The starting design is an antibody Fv modelled against an acyl carrier protein from an unclassified Streptomyces.

Target: MDPIFSTVVTCLHKVLAREVPIEPETSIISDLGLDSLQMIELLLTVEDALQVELDFENMDMDCLESVDAFCRFVSTKG

Starting design: VH: EVQLQESGPSLVKPSQTLSLTCSVTGDSITSQVRSWIRKFPGNKLEYMGYIRQDGSTYYHPSLKSRISITRDTSKNQYYLQLNSVTTEDTATYYCASGLGDVWGAGTTVTVSS VL: DIVLTQSPATLSVTPGDSVSLSCRASQSVMKFFHWYQQKSHESPRLLIKYASIRASGIPSRFSGSGSGTDFTLSINSVETEDFGMYFCQQIFDGPSTFGGGTKLEIK

Here is the predicted structure of the unmutated complex.
Amino acid sequence: MDPIFSTVVTCLHKVLAREVPIEPETSIISDLGLDSLQMIELLLTVEDALQVELDFENMDMDCLESVDAFCRFVSTKG
Amino acid sequence: EVQLQESGPSLVKPSQTLSLTCSVTGDSITSQVRSWIRKFPGNKLEYMGYIRQDGSTYYHPSLKSRISITRDTSKNQYYLQLNSVTTEDTATYYCASGLGDVWGAGTTVTVSS
Amino acid sequence: DIVLTQSPATLSVTPGDSVSLSCRASQSVMKFFHWYQQKSHESPRLLIKYASIRASGIPSRFSGSGSGTDFTLSINSVETEDFGMYFCQQIFDGPSTFGGGTKLEIK
């Protein structure tokens, strides 16, 4: 299992406060129903867990259309 | 396909409690944020509040003293209670899922004596 | 509350015209911003999520842009089924708020 993928899933479960099935094609912005506070918390939690910096103002929100796309985006920030 | 349907009274008297039910089919109510939104005469929309996946709630500050959003996961339903209604609460009430991908059909509630 | 100001209040156009609808937020909402369409006797329909992502099933003639305080919904080559009300919404700070709407009507 890709370590970035497993870390992102852990962050999602933490923000959602429950363990739900999450697949590479799962849409963060459409399938999980995060509110704005949860979305910001997710992004900050991922930043901390992977020691990356995400530019929320300029970030292409298309990277949140799937967990796989988000993992690819995050992997470019190391 | 996810569907949401509001049910409840179409007429409520001032000072009473408005109680509405949203029935969700095609999805578990705990899979997404579930919200209540109302549209006043004159096309003004107001986001009333929501219940998150973990059961915590957020309410519009102007409604916080008289609103309650709850759920029953065994029935796959969530609820709106609005206490002490006035004629200014006359509106079409919608339940909605997540990012607003799916809205119920809406139910018109008139508050009148 | 974050105030969303939509302009113009009404747009009168002929089918085939291209139009832009504006929404301004009283403070930055980053990209936590949605657009909705509501036709007569229907529920609102999500058009654009997170400022620029078309919702499922929305035709490519609809597009959104902006970040922060200034947002635009564009409709290229308006079709007869596009007439109705358009609302913007911010989802950055609870409570979420809506704009007052823009009515798109036939000229």

Every structure and binding effect here is a computed prediction, not an experimental result. Numbering is sequential along each chain. Binder residues are marked HC (heavy chain) or LC (light chain); unmarked residues are the target's.

The heavy chain gathers around Asp35, with a hydrogen bond from HC Tyr50 and a salt bridge from HC Arg52. The light chain covers the adjoining helix, LC Phe32 lying against Ser36, Met39 and Ile40, and reaches a greasy patch at Ile29 and Met61. This design is the first incumbent, the best so far, which each new design modifies and is compared with.

## Design 1

With phenylalanine in place of HC Tyr50 and serine in place of LC Tyr50, the design is far inferior by the score. No reliable pose emerges. The first mutation removes the hydroxyl that bonds to Asp35, the second a ring covering Ile29 and Met61; either loss could be responsible.

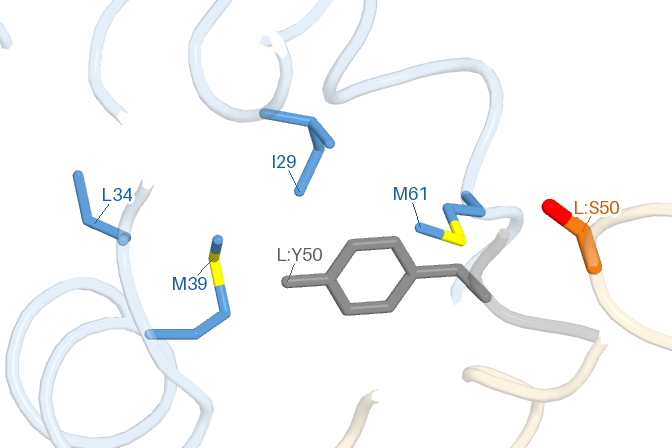
Serine in place of LC Tyr50 near Ile29 and Met61, with the old side chain gray, the new orange and target residues blue. In every panel, a dashed line is a polar contact in that particular model; the text goes by what most predictions agree on, which may be fewer bonds.

## Design 2

Leucine in place of HC Gln53 and isoleucine in place of LC Tyr50 give a far inferior design, with no dependable placement. Leucine cannot reproduce glutamine's hydrogen bonds to Gln38 and the backbone of Leu32 and Gly33. Isoleucine remains hydrophobic but lacks tyrosine's broad face.

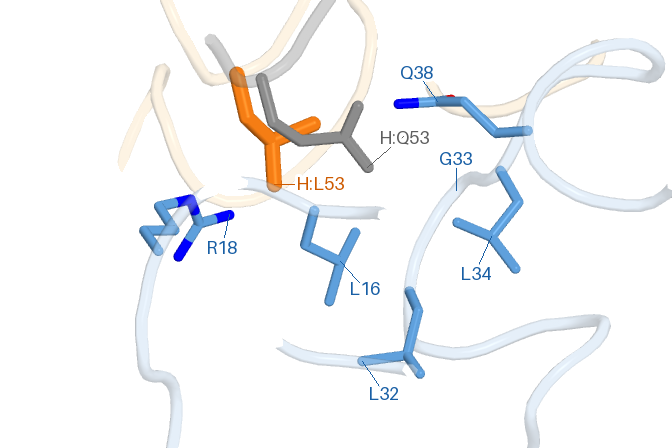
Leucine in place of HC Gln53, overlaid on the earlier pose near Leu32, Gly33 and Gln38.

## Design 3

Serine in place of both HC Asp101 and LC Asp93 is far inferior by the score, and the pose becomes uncertain. Neither aspartate, each in its chain's CDR3, touches the target steadily, so contacts do not explain this.

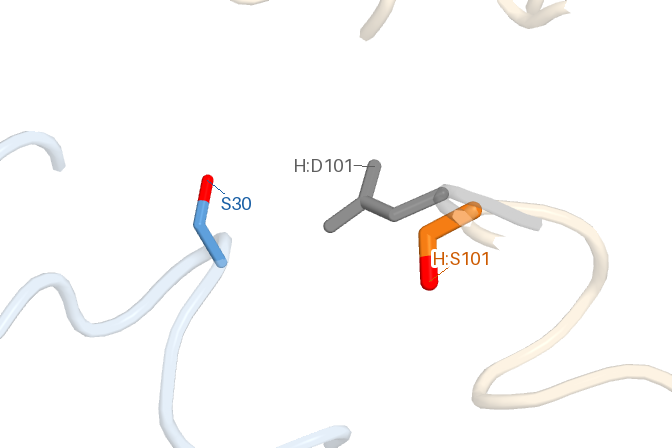
Serine in place of HC Asp101, overlaid on the earlier pose with Ser30.

## Design 4

Asparagine in place of HC Asp54, with lysine in place of LC Ile53, proves far inferior. No trustworthy pose results. The aspartate only grazes Ala17, while the isoleucine rests on Ile29, Met61 and Asp62. Both mutations make the binder more positive, and their effects cannot be separated.

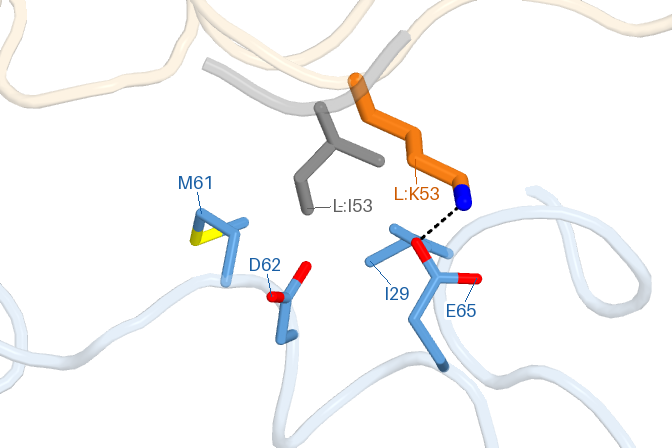
Lysine in place of LC Ile53, near Ile29, Met61, Asp62 and Glu65.

## Design 5

Phenylalanine in place of HC Val33 and asparagine in place of LC Ser52 make a design superior by the score, and both carry forward. In CDR-H1, valine packs only against Asp35, whereas the ring spans Gly33, Leu34 and Asp35. That coverage plausibly outweighs the lost bond from HC Gln53 to Gln38. LC position 52 makes no steady contact in either form.

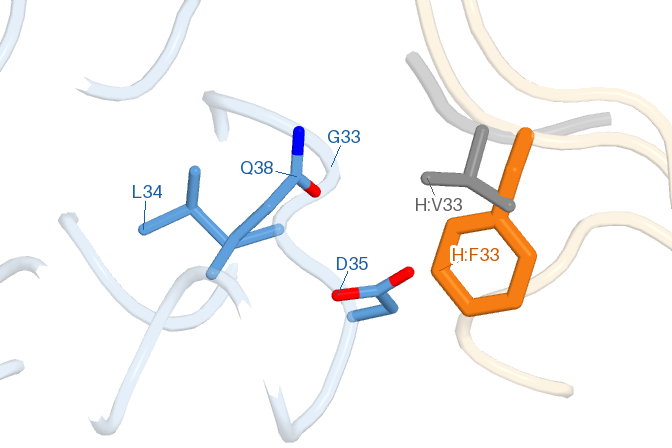
Phenylalanine in place of HC Val33, beside Gly33, Leu34 and Asp35.

## Design 6

Tyrosine in place of LC Phe32 and histidine in place of LC Ile53 leave the score about level, so the incumbent stays. The pose shifts. The tyrosine trades helix packing for a hydrogen bond to the Phe56 backbone, and the histidine exchanges Met61 and Asp62 for Ile29 and a bond to Glu65. Other bonds form, but HC Tyr50 loses its bond to Asp35; gains and losses seem to cancel.

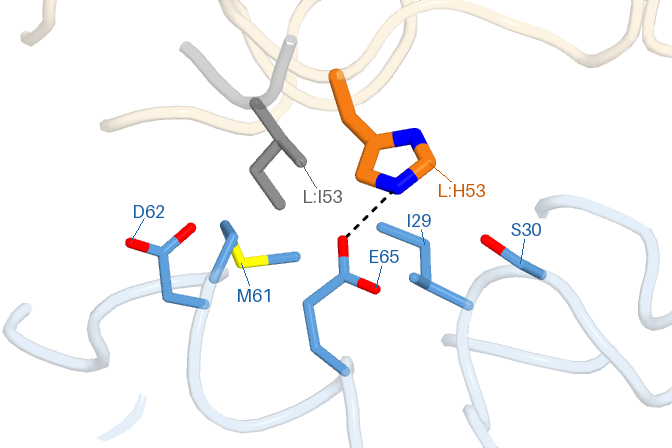
Histidine in place of LC Ile53, near Ile29, Met61 and Glu65.

## Design 7

Leucine in place of HC Tyr50, with tyrosine in place of LC Phe92, is far inferior by the score. The model finds no convincing pose. Leucine cannot hydrogen-bond to Asp35, which seems the likelier cause, since LC Phe92 only brushes Ser36 and Ile40 in the incumbent.

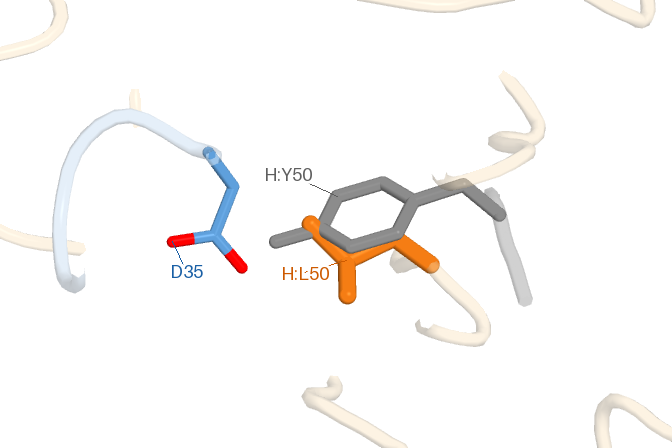
Leucine in place of HC Tyr50, beside Asp35.

## Design 8

A single mutation, isoleucine in place of HC Tyr58, is superior and becomes the incumbent. The CDR-H2 tyrosine has no steady contact, and isoleucine just reaches Leu37. Elsewhere, framework residue LC Ser67 gains a bond to the Glu57 backbone, so the benefit may be indirect.

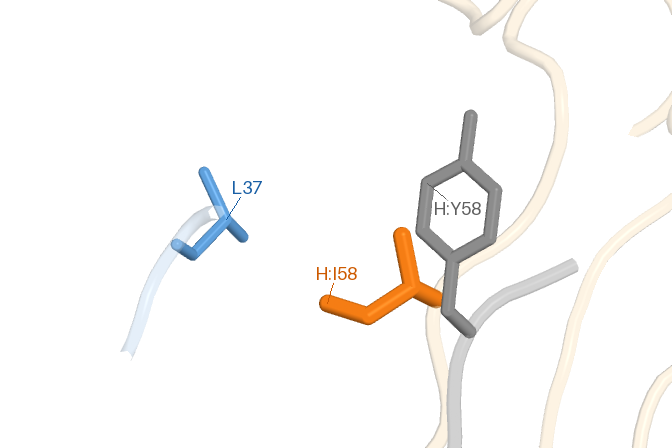
Isoleucine in place of HC Tyr58, near Leu37.

## Design 9

Restoring valine in place of HC Phe33 is inferior by the score. Valine only skims Gly33, Asp35 and Gln38, and the bond from HC Gln53 to Gln38 returns without making up the difference. This lone reversal isolates the ring's value, which probably lies in covering the Gly33 to Asp35 loop.

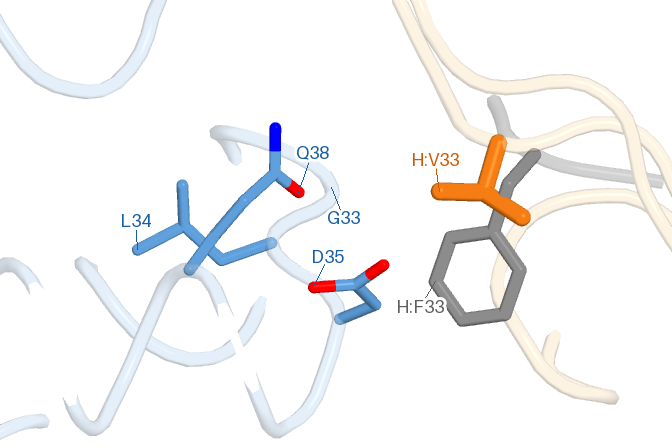
Valine in place of HC Phe33, beside Gly33, Leu34, Asp35 and Gln38.

## Design 10

Glycine in place of HC Gln32 and valine in place of HC Phe33 yield a far inferior design. Valine now touches Leu37 and bonds to Asp35 through its backbone, but the ring's coverage is gone and LC Lys49 leaves Ile29. The glutamine makes little contact, so glycine may add harm by loosening CDR-H1.

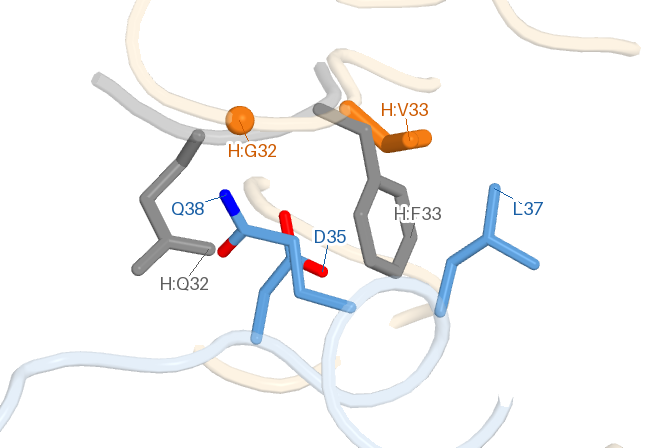
Glycine in place of HC Gln32 and valine in place of HC Phe33 near Asp35, Leu37 and Gln38, with the old binder overlaid on the new pose.

## Design 11

With valine in place of HC Phe33 and lysine in place of LC Ile53, the result is inferior by the score. Lysine gives up Met61 and forms salt bridges with Asp62 and Glu65, while valine scarcely reaches Gly33. The charge pairs evidently cannot compensate for the missing ring.

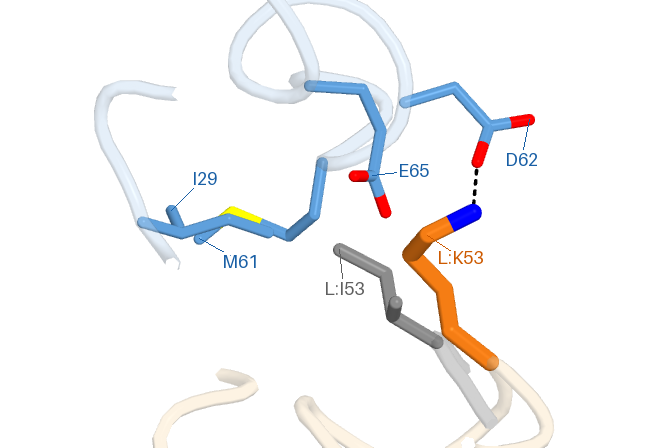
Lysine in place of LC Ile53, near Met61, Asp62 and Glu65.

## Design 12

Lysine in place of LC Ile53 and aspartate in place of LC Ile91 score about even with the incumbent, which stays. Lysine again swaps Met61 packing for the two salt bridges, perhaps a fair trade because charges must shed water to pair. Aspartate keeps isoleucine's packing on Ser36 and its backbone bond there.

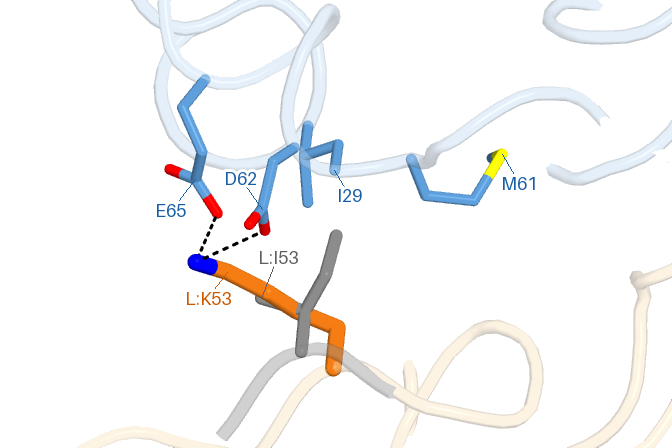
Lysine in place of LC Ile53, with Ile29, Met61, Asp62 and Glu65.

## Design 13

Lysine in place of HC Tyr50 and asparagine in place of LC Tyr50 are far inferior by the score. No pose can be trusted. Lysine could in principle pair with Asp35, but it offers no rigid ring, and small, polar asparagine seems poorly suited to covering Ile29 and Met61.

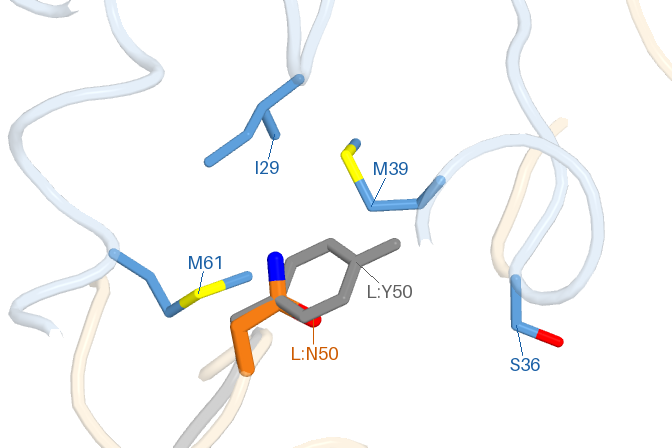
Asparagine in place of LC Tyr50, overlaid on the earlier pose near Ile29 and Met61.

## Design 14

Leucine in place of LC Ile53, with aspartate in place of LC Ile91, is superior, and both mutations enter the incumbent. Each keeps its predecessor's partners: Met61 and Asp62 for leucine, Ser36 for aspartate. LC Ser67 gains a further bond to Glu57. Design 12 differs only at LC position 53, so leucine outperforms lysine here, perhaps by keeping Met61 covered. Aspartate's own contribution is unknown.

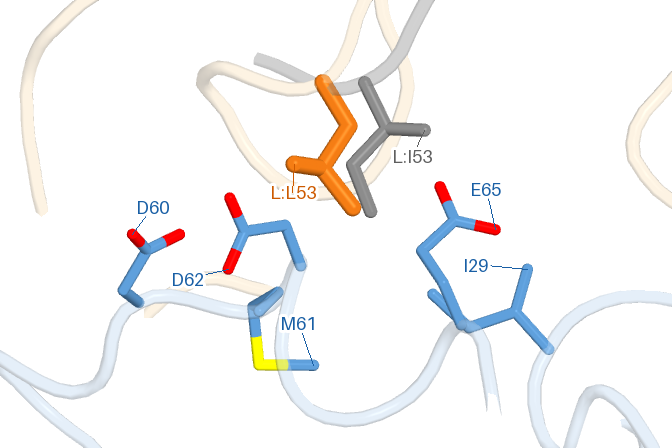
Leucine in place of LC Ile53, beside Met61 and Asp62.

## Design 15

Isoleucine in place of LC Phe92 leaves the score essentially unchanged and is not kept. The CDR-L3 ring packs against Ile40, whereas isoleucine lightly touches Ser36, Leu37 and Ile40. An aromatic side chain appears unnecessary here.

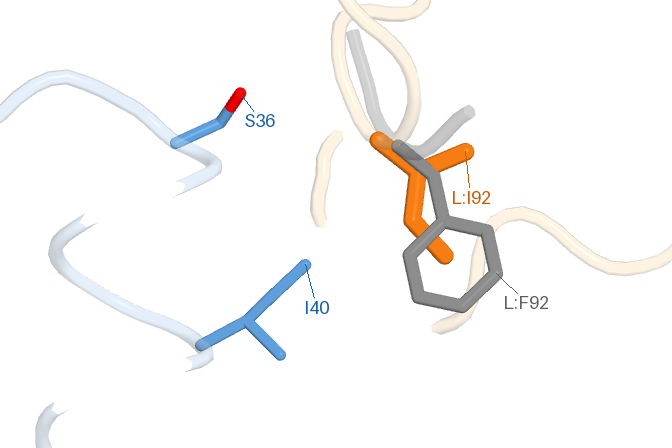
Isoleucine in place of LC Phe92, near Ser36 and Ile40.

## Design 16

Alanine in place of LC Met30 and proline in place of LC Gly94 are superior by the score and carry forward. Methionine lies against Phe56, while alanine meets Glu57, and LC Ser28 takes over a bond to Glu57 from LC Ser67. Proline packs on Leu37, where glycine has no steady contact, and may stiffen CDR-L3. Either mutation could supply the gain.

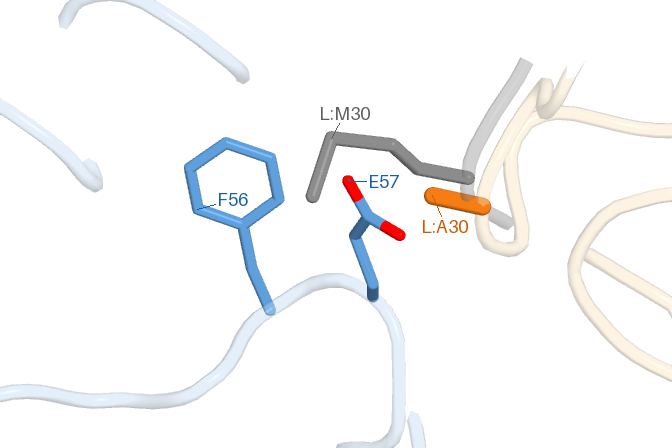
Alanine in place of LC Met30, beside Phe56 and Glu57.

## Design 17

Arginine in place of HC Tyr50 and tyrosine in place of LC Phe32 give a far inferior design. Arginine turns the hydrogen bond with Asp35 into a salt bridge, possibly redundant beside HC Arg52. The new tyrosine exchanges Ile40 for Met61, and LC Lys31 loses its bond to the Met59 backbone. Design 6 tolerates that tyrosine, though in another pose, so suspicion leans toward arginine.

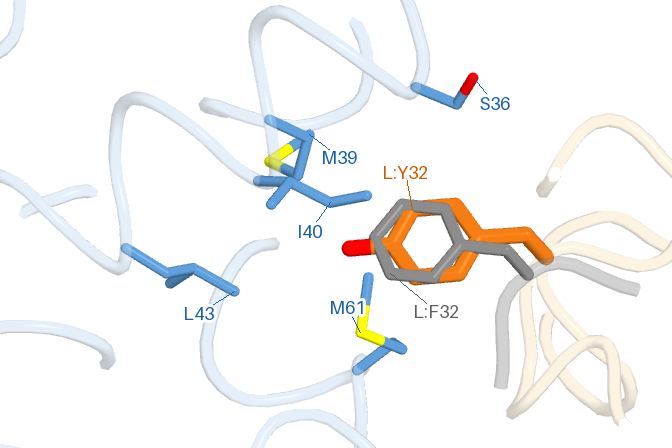
Tyrosine in place of LC Phe32, near Ser36, Met39, Ile40 and Met61.

## What the target wants

Design 16 is the best overall, far superior to the start by the score, and its interface is predicted with confidence. It carries HC Phe33 and HC Ile58, with LC Ala30, LC Asn52, LC Leu53, LC Asp91 and LC Pro94.

Final design: VH: EVQLQESGPSLVKPSQTLSLTCSVTGDSITSQFRSWIRKFPGNKLEYMGYIRQDGSTIYHPSLKSRISITRDTSKNQYYLQLNSVTTEDTATYYCASGLGDVWGAGTTVTVSS VL: DIVLTQSPATLSVTPGDSVSLSCRASQSVAKFFHWYQQKSHESPRLLIKYANLRASGIPSRFSGSGSGTDFTLSINSVETEDFGMYFCQQDFDPPSTFGGGTKLEIK

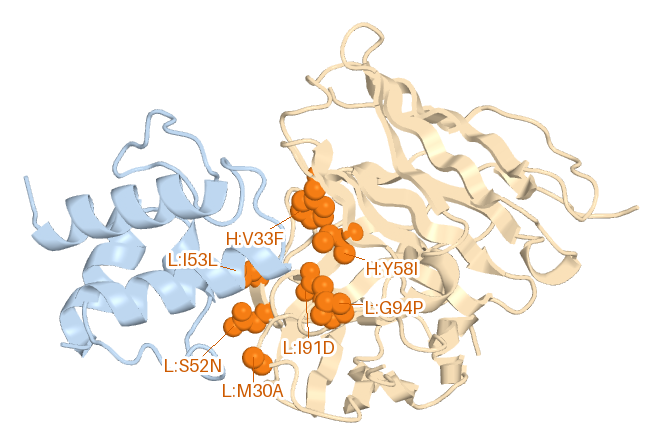
The final complex, target pale blue and binder pale orange, with side chains changed from the start as orange spheres.

The predictions favor surrounding Asp35 with a ring at HC position 33, a hydrogen-bonding tyrosine at HC position 50 and the positive charge of HC Arg52. At Ile29 and Met61 they favor nonpolar cover from LC Tyr50 and LC Leu53. Along the helix, LC Phe32, LC Pro94 and a hydrophobic residue at LC position 92 supply packing, while the backbone at LC position 91 bonds to Ser36. Small side chains, LC Ser28 and LC Ala30, sit well beside Glu57.

The predictions argue against shrinking HC Phe33 to valine. They also caution against replacing either chain's Tyr50: every such design is far inferior, although each carries a second mutation. New salt bridges bring no improvement in these designs, and even residues with no steady contact, such as the two CDR3 aspartates, call for care.